Substitutions in a nanobody against holo-ACP synthase

The target is holo-ACP synthase from Buchnera aphidicola.

Target sequence: MCIFGIGIDIVEIKRIRKIAFRLGDKLALRILSEAEQKEFLFQKNKISFLAKYFSIKEAASKALGMGIQKKISFKNFQIEKDSLGKPKLNLFKEAKKIALLNKIKFIHVSFTDEKSYVSAIVIMEK

Starting nanobody, numbered sequentially rather than by an antibody scheme: QVQLQESGGGLVQAGGSLRLSCAASGNTSGVDFMGWYRQAPGKEREFVAAINYGGITGYADSVKGRFTISRDNAKNTVYLQMNSLKPEDTAVYYCASLLLRYWGQGTQVTVSS

Backbone model:
């Protein structure tokens, strides 16, 4: 067992709200996968949902050693719940390729929030 | 700066059908997740159906199988086809932009028994 990488991210919810005000619904389309967009339709607090998913995906990209950029976008990641209701991260495209090449076997996700901030951690194990 | 105008409401007998329309105007570049909500007298406004720009849809359990949401992106218009209507569907129906919370003025739907 070996830790491949750790990513952490903190985001101010006010920042997400400002971007959403400027970009409208296009922000959600940029951050969320198709499956997540379906879940998003039912969310009562849509800005907090976006902030959470943004923070988790940023942390995931950092755990891969990259950060969000042209080759690794938000669409490389999809958040689902496991059988216990905990967040589980699925990888696609370039992120999946990097994970397979480095023999990443387990990905752990946790997050916390306050009134103004969301923070997330992602740990990837070989 | 989005204006939403509902139409198509009215009186219908139970078992009947209505089609609601919501035309969006103004700066619509930011309008993506569109939906319908309804409010019966003395009750809270409740979710009915939603559709995103790409055609992904969602429905409240109370209307699944009877209502269909669709959109015509060229006309910036969202539709709600309501079949097998019941008296409990009686409400003012509102069109909404879901993220930025622009609301229409509402259209009355009344289902008589």
């Amino acid at each position: 067992m070996c830790i491949f990488g750790i990513g952490i991210d903190i985001v101010e919810i006010k920042r997400i709200r400002k971007i959403a005000f400027r970009l409208g619904d296009k922000l959600a389309l940029r951050i969320l996968s198709e499956a997540e967009q379906k879940e998003f339709l039912f969310q009562k607090n849509k800005i907090s949902f976006l902030a959470k998913y943004f923070s988790i995906k940023e942390a995931a990209s950092k755990a891969l050693g990259m950060g969000i950029q042209k080759k690794i976008s938000f669409k490389n990641f999809q958040i689902e719940k496991d059988s216990l209701g905990k967040p589980k991260l699925n990888l696609f495209k370039e992120a999946k390729k990097i994970a397979l090449l480095n023999k990443i076997k387990f990905i752990h996700v946790s997050f916390t929030d306050e009134k103004s901030y969301v923070s997330a951690i992602v740990i990837m194990e070989k | 700066q989005v204006q939403l105008q509902e139409s198509g409401g009215g009186l219908v007998q139970a078992g009947g059908s209505l089609r609601l329309s919501c035309a969006a105007s103004g700066n619509t570049s930011g309008v993506d997740f569109m939906g319908w909500y309804r409010q019966a007298p003395g009750k809270e406004r409740e979710f009915v159906a939603a559709i995103n720009y790409g055609g992904i849809t969602g429905y409240a359990d109370s209307v699944k199988g009877r209502f269909t949401i669709s959109r015509d992106n060229a006309k910036n218009t969202v539709y709600l086809q309501m079949n097998s209507l019941k008296p409990e569907d009686t409400a003012v129906y509102y069109c909404a932009s879901l993220l930025l919370r622009y609301w229409g003025q509402g259209t009355q739907v009344t289902v008589s028994s």

Every structure and every statement about binding here comes from prediction, not measurement.

Substitution set G30H+A50F+L99S+L100F is predicted to greatly underperform the starting nanobody, our initial reference. In that reference, binder Ala50 rests on target Leu41, Leu99 on target Gly24, Asp25 and Phe40, and Leu100 on target Phe21. The candidate cannot be placed reliably on the target, so contacts cannot show which substitution is responsible.

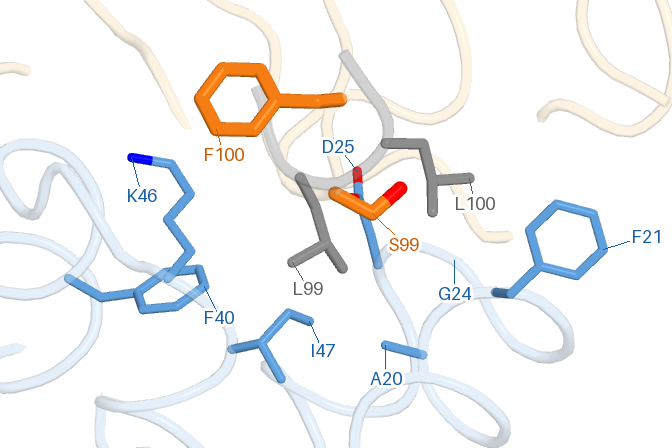
L99S+L100F, with old side chains in gray, new ones in orange and target residues, including Phe21, Asp25 and Phe40, in blue. Dashes in these pictures mark polar contacts in a single prediction; the description keeps to bonds found in a majority of the models.

Computationally, the binder carrying D32N+G54L+L98I+L100I binds unfavorably compared with the reference. It removes the negative charge of binder Asp32 beside target Asp25, but also reshapes the leucines that touch target Lys46 and Phe21. Its binding position is again uncertain, leaving the result unexplained.

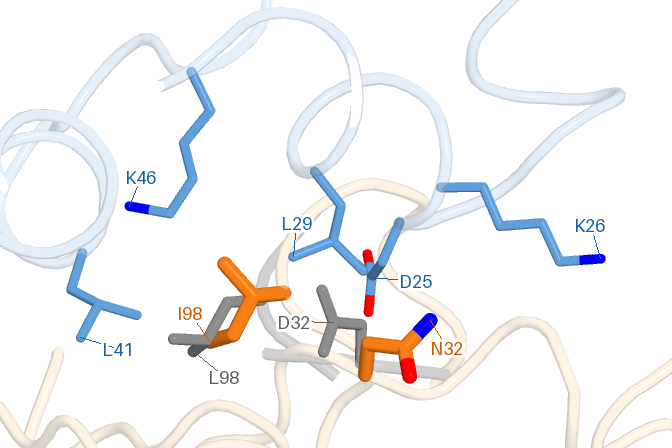
D32N+L98I, shown with target Asp25, Lys26 and Lys46.

The predicted affinity of the N52L variant, set against the reference, comes out ahead. Asn52, in the binder's CDR2 loop, hydrogen-bonds to target Gln37, whereas leucine lies against target Asp25, Gln37 and Leu41. Covering this partly nonpolar surface is probably worth more than the hydrogen bond. Binder Gly30 also gains a backbone hydrogen bond with target Gly24. N52L joins the reference.

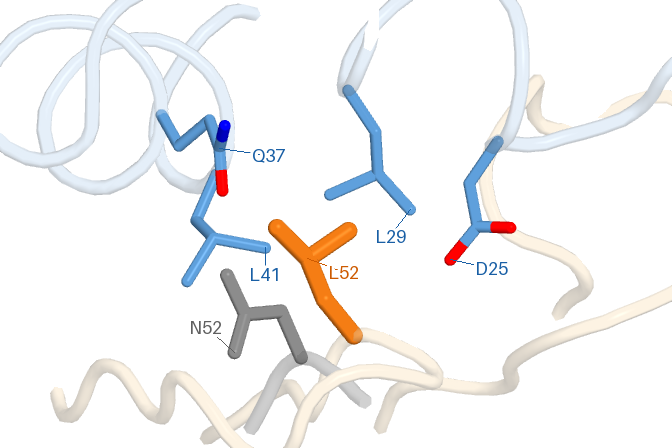
N52L, shown with target Asp25, Gln37 and Leu41.

Substitution set D32Y+I56M+L98V+L100Y is predicted to underperform the reference. The new tyrosines gain contacts, Tyr32 with target Asp25 and Leu29, and Tyr100 with target Lys46. However, binder position 56 loses target Glu34 and Gln37, and the shorter Val98 no longer reaches target Phe40. These losses may outweigh the gains.

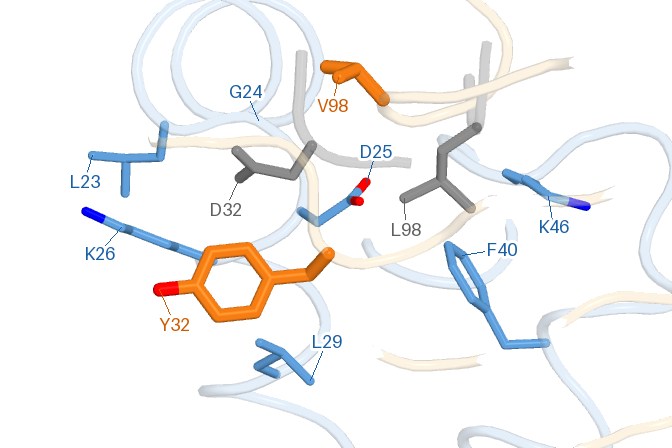
D32Y+L98V, shown with target Asp25, Leu29 and Phe40.

Computationally, the binder carrying D32A+Y53R+G54N+L99M binds favorably compared with the reference. Binder Ala32 removes a negative charge near target Asp25, while Arg53 forms a salt bridge to that aspartate, despite lying near the target's positive Lys26. Binder Asn54 adds a hydrogen bond to target Gln37. In CDR3, Met99 keeps leucine's contacts with target Ala20 and Phe21 and trades target Ile47 for Phe40 and Leu50. Charge matching and nonpolar packing may both help, but no single substitution can take the credit. All four are carried forward.

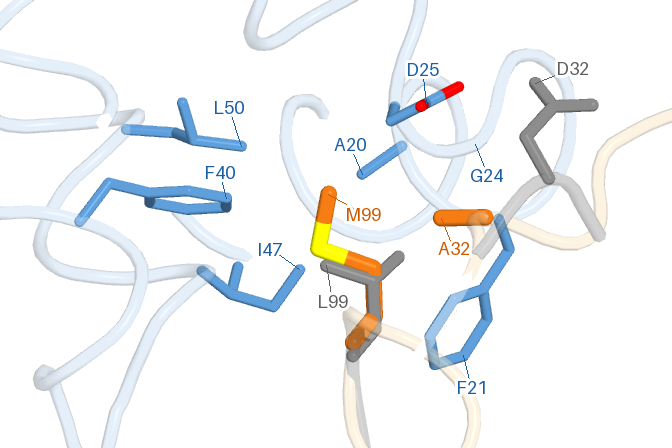
D32A+L99M, shown with target Ala20, Asp25, Phe40 and Leu50.

The modelled affinity of the G30K variant comes out ahead of the reference. Gly30, in the binder's CDR1, only grazes the target. Lysine lies along target Arg22 and Leu23, hydrogen-bonds to the Arg22 backbone, and pairs its own backbone with that of target Asp25. This seems to anchor the loop, as binder Ala32 and Phe33 also gain backbone hydrogen bonds to Asp25, although binder Arg53 loses its salt bridge. G30K joins the reference.

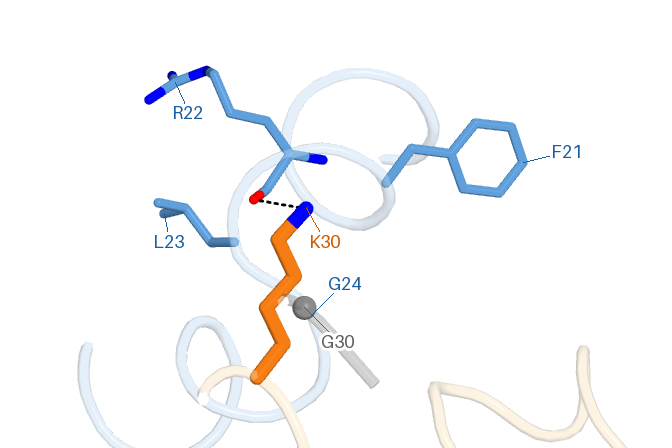
G30K, shown with target Arg22, Leu23 and Gly24.

Substitution set A50M+M99Y+L100Y+R101W is expected to underperform the reference by a wide margin. Binder Met50 still meets target Leu41, Tyr100 hydrogen-bonds to target Gln43 and Lys46, and Trp101 extends to target Arg17 and Ala20. Yet Tyr99 lacks methionine's contacts with target Asp25 and Phe40, and binder Ser97 loses its hydrogen bond to Asp25. The added contacts apparently cannot make up for this disruption.

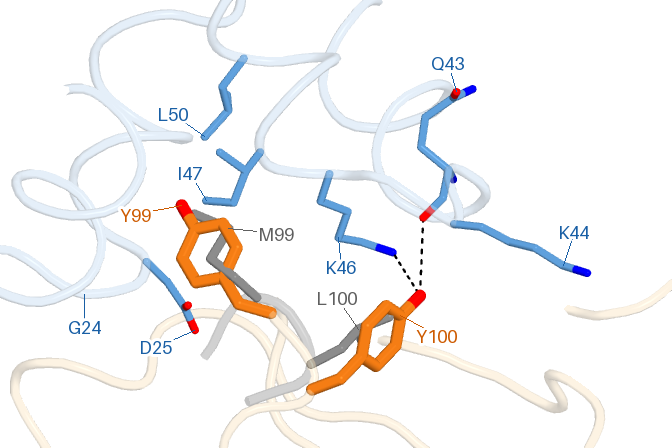
M99Y+L100Y, shown with target Asp25, Gln43 and Lys46.

Computationally, the binder carrying A32R+L52N+I56Y+R101V binds very unfavorably compared with the reference. Binder Arg32 brings a positive charge near target Lys26, Asn52 gives up target Leu41, and Tyr56 retains only target Lys38. Val101 preserves the contact with target Phe21. Repulsion and poorer CDR2 packing are both plausible causes.

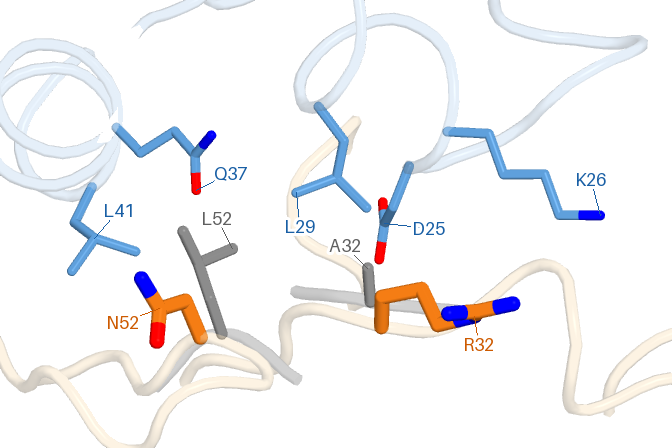
A32R+L52N, shown with target Lys26, Gln37 and Leu41.

The predicted affinity of the I56S variant comes out far behind the reference. Binder Ile56 spans target Glu34, Gln37 and Lys38, while serine merely brushes Lys38. These target residues have polar tips but hydrocarbon stems, which probably explains why a nonpolar side chain suits them.

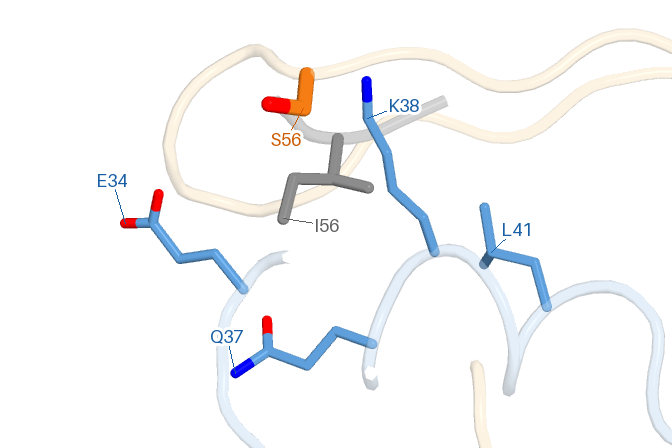
I56S, shown with target Glu34, Gln37 and Lys38.

Substitution V31I is predicted to match the reference. Both valine and isoleucine only skim target Asp25, so the extra carbon seems to have little to work with. Binder Ser97 and Leu98 lose hydrogen bonds to Asp25 at no evident cost, a reason not to read too much into any one modelled contact. The reference keeps Val31.

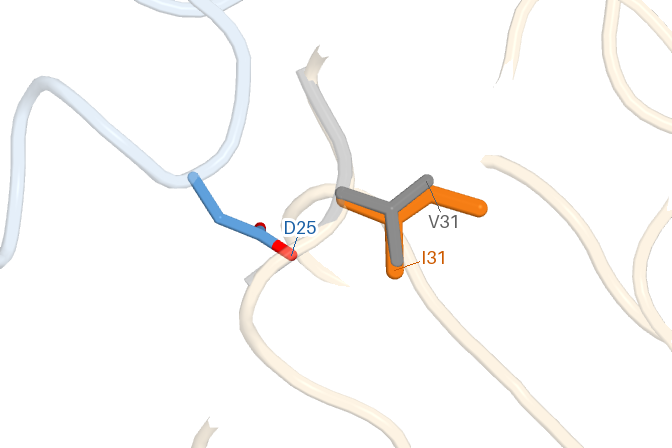
V31I, shown with target Asp25.

Computationally, the binder carrying L100S binds much less favorably than the reference. Binder Leu100 leans on target Lys46, whereas serine finds no lasting contact, and the nearby binder Ser97 and Leu98 lose their hydrogen bonds to target Asp25. Leucine may both cover the lysine's hydrocarbon stem and help position CDR3.

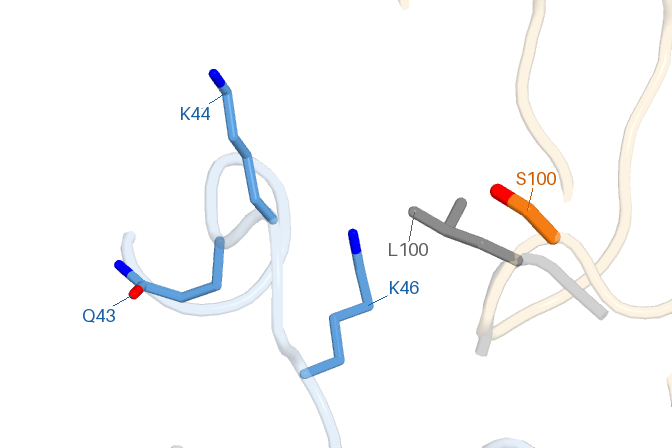
L100S, shown with target Gln43, Lys44 and Lys46.

The computed affinity of the S97K variant, set against the reference, comes out behind. A lysine might seem a natural partner for target Asp25, but it does not engage the target, whereas the small binder Ser97 hydrogen-bonds to that aspartate. Binder Lys30 also loses its hold on target Arg22 and Leu23. The long side chain probably fits this spot poorly.

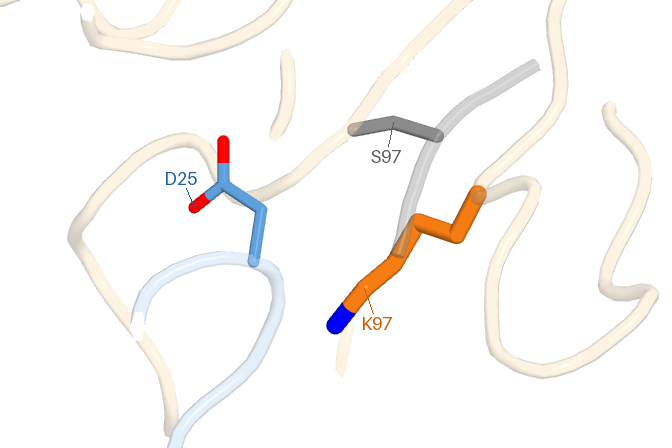
S97K, shown with target Asp25.

Substitution V31Y is predicted to underperform the reference. Tyrosine loses even valine's glancing contact with target Asp25. Next to it, binder Lys30 loses hydrogen bonds to target Arg22 and Asp25, and binder Ala32 loses its own to Asp25. Since isoleucine is tolerated here, the bulkier ring may be displacing CDR1.

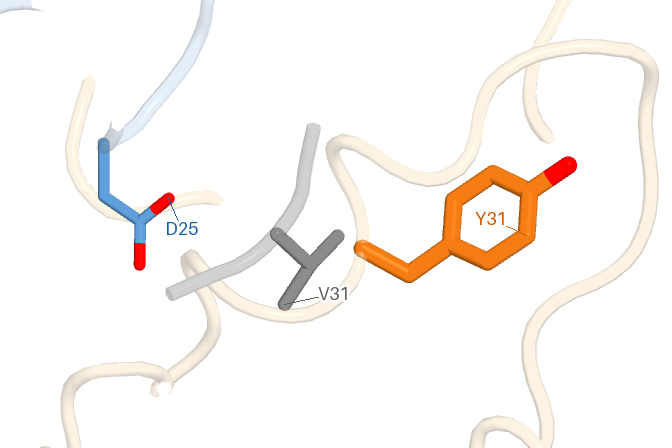
V31Y, shown with target Asp25.

Computationally, the binder carrying M99T compares very unfavorably with the reference. Threonine keeps the backbone hydrogen bond to target Asp25 and adds one from its side chain, but it gives up methionine's contacts with target Ala20, Phe40, Ile47 and Leu50. An extra polar bond appears to be a poor exchange for filling this hydrophobic patch.

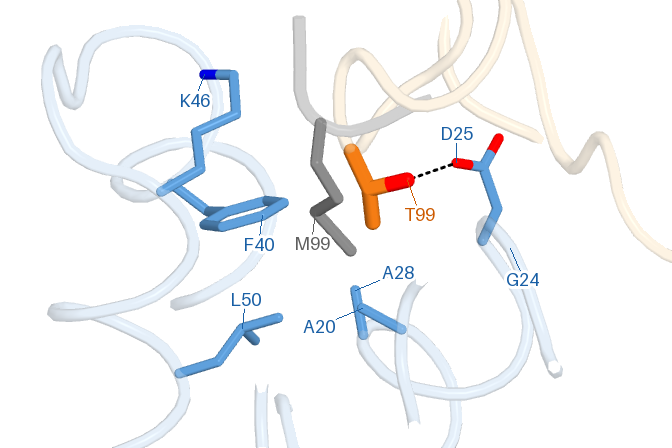
M99T, shown with target Ala20, Asp25, Phe40 and Leu50.

The predicted affinity of the L52N variant comes out far behind the reference. Restoring the starting asparagine restores its hydrogen bond to target Gln37 but removes the packing against target Leu41. Leucine is thus preferred in two different sequence backgrounds, which strengthens the inference that nonpolar contact matters here.

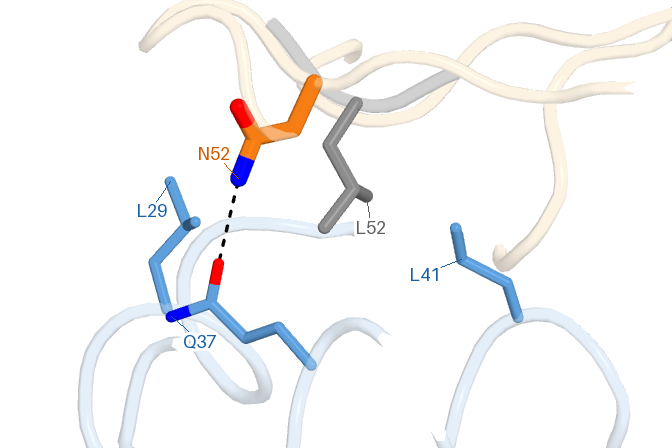
L52N, shown with target Leu29, Gln37 and Leu41.

Substitution L100I is expected to greatly underperform the reference. Isoleucine has leucine's size but branches closer to the backbone, and it fails to keep the contact with target Lys46. Binder Lys30 also loses its packing against target Arg22 and Leu23. Taken with L100S, this suggests that position 100 depends on shape, and that hydrophobicity alone is not enough.

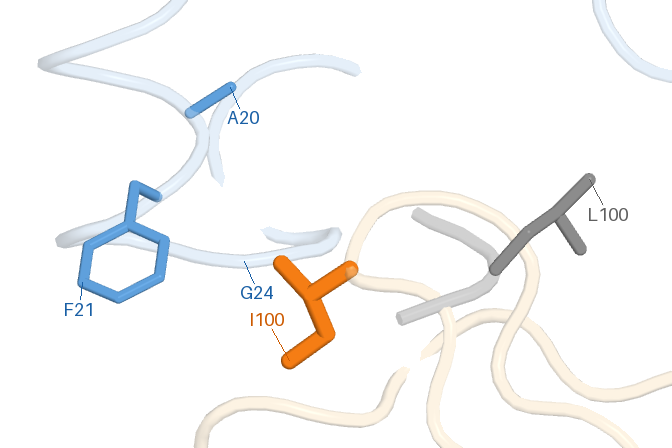
L100I, with the old binder laid onto the new pose, shown with target Ala20, Phe21 and Gly24.

Computationally, the binder carrying N54L binds far less favorably than the reference. Binder Asn54 hydrogen-bonds to target Gln37. A leucine side chain cannot do so and finds no other stable contact, and binder Ile56 loses Gln37 as well. The same exchange that helps at position 52 seems here to remove a useful polar partner.

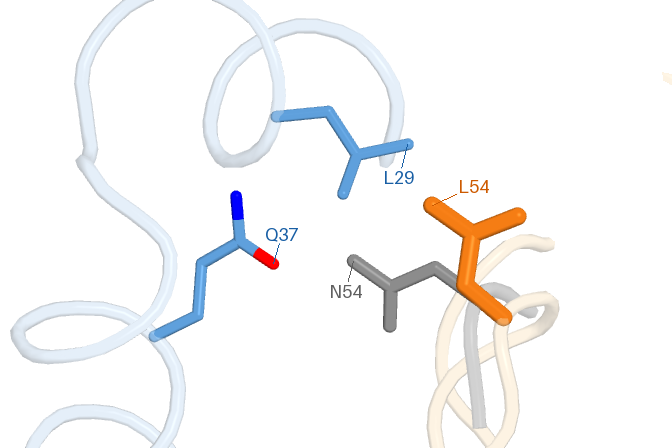
N54L, shown with target Leu29 and Gln37.

The modelled affinity of the L52S variant, set against the reference, comes out far behind. Where binder Leu52 covers target Gln37 and Leu41, serine hardly reaches Gln37, and binder Asn54 loses its hydrogen bond to that glutamine. Like asparagine, serine probably offers too little nonpolar surface.

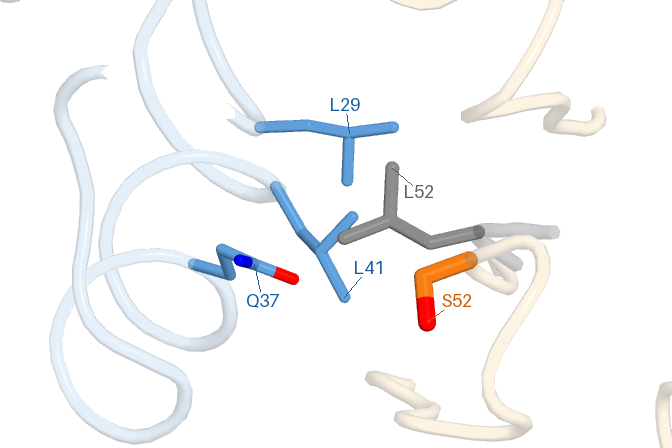
L52S, shown with target Leu29, Gln37 and Leu41.

The best design overall carries G30K+D32A+N52L+Y53R+G54N+L99M. It is predicted to bind far better than the starting nanobody, and its interface is modelled with confidence.

Final sequence: QVQLQESGGGLVQAGGSLRLSCAASGNTSKVAFMGWYRQAPGKEREFVAAILRNGITGYADSVKGRFTISRDNAKNTVYLQMNSLKPEDTAVYYCASLMLRYWGQGTQVTVSS

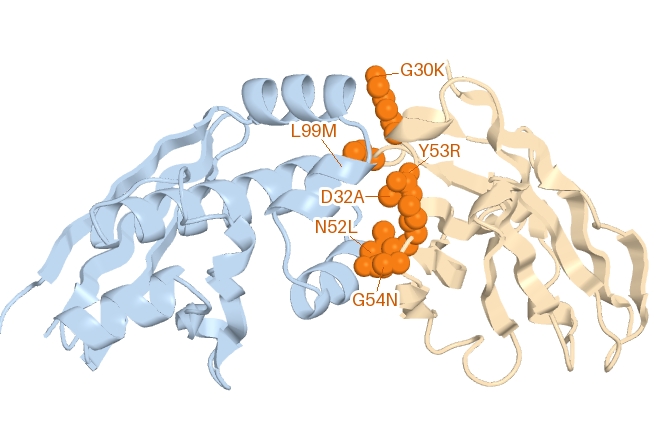
The whole final complex, with the target in pale blue, the binder in pale orange and side chains that differ from the start as orange spheres.

Against this target, the predictions favor well-fitted nonpolar side chains in CDR2 and CDR3: leucine at binder position 52 against target Gln37 and Leu41, isoleucine at 56 across target Glu34, Gln37 and Lys38, a long, flexible methionine at 99 reaching target Ala20, Phe40, Ile47 and Leu50, and leucine at 100 against target Lys46.

They also favor well-placed hydrogen bonds, from binder Lys30 to the backbone of target Arg22, from binder Asn54 to target Gln37, and from binder Ser97 and the CDR1 and CDR3 backbones to target Asp25. A small, uncharged residue at binder position 32 appears to suit this arrangement, though it is never tested alone. The changes to avoid in the binder are small polar residues at 52, 56, 99 or 100, isoleucine at 100, leucine at 54, lysine at 97 and a bulky tyrosine at 31.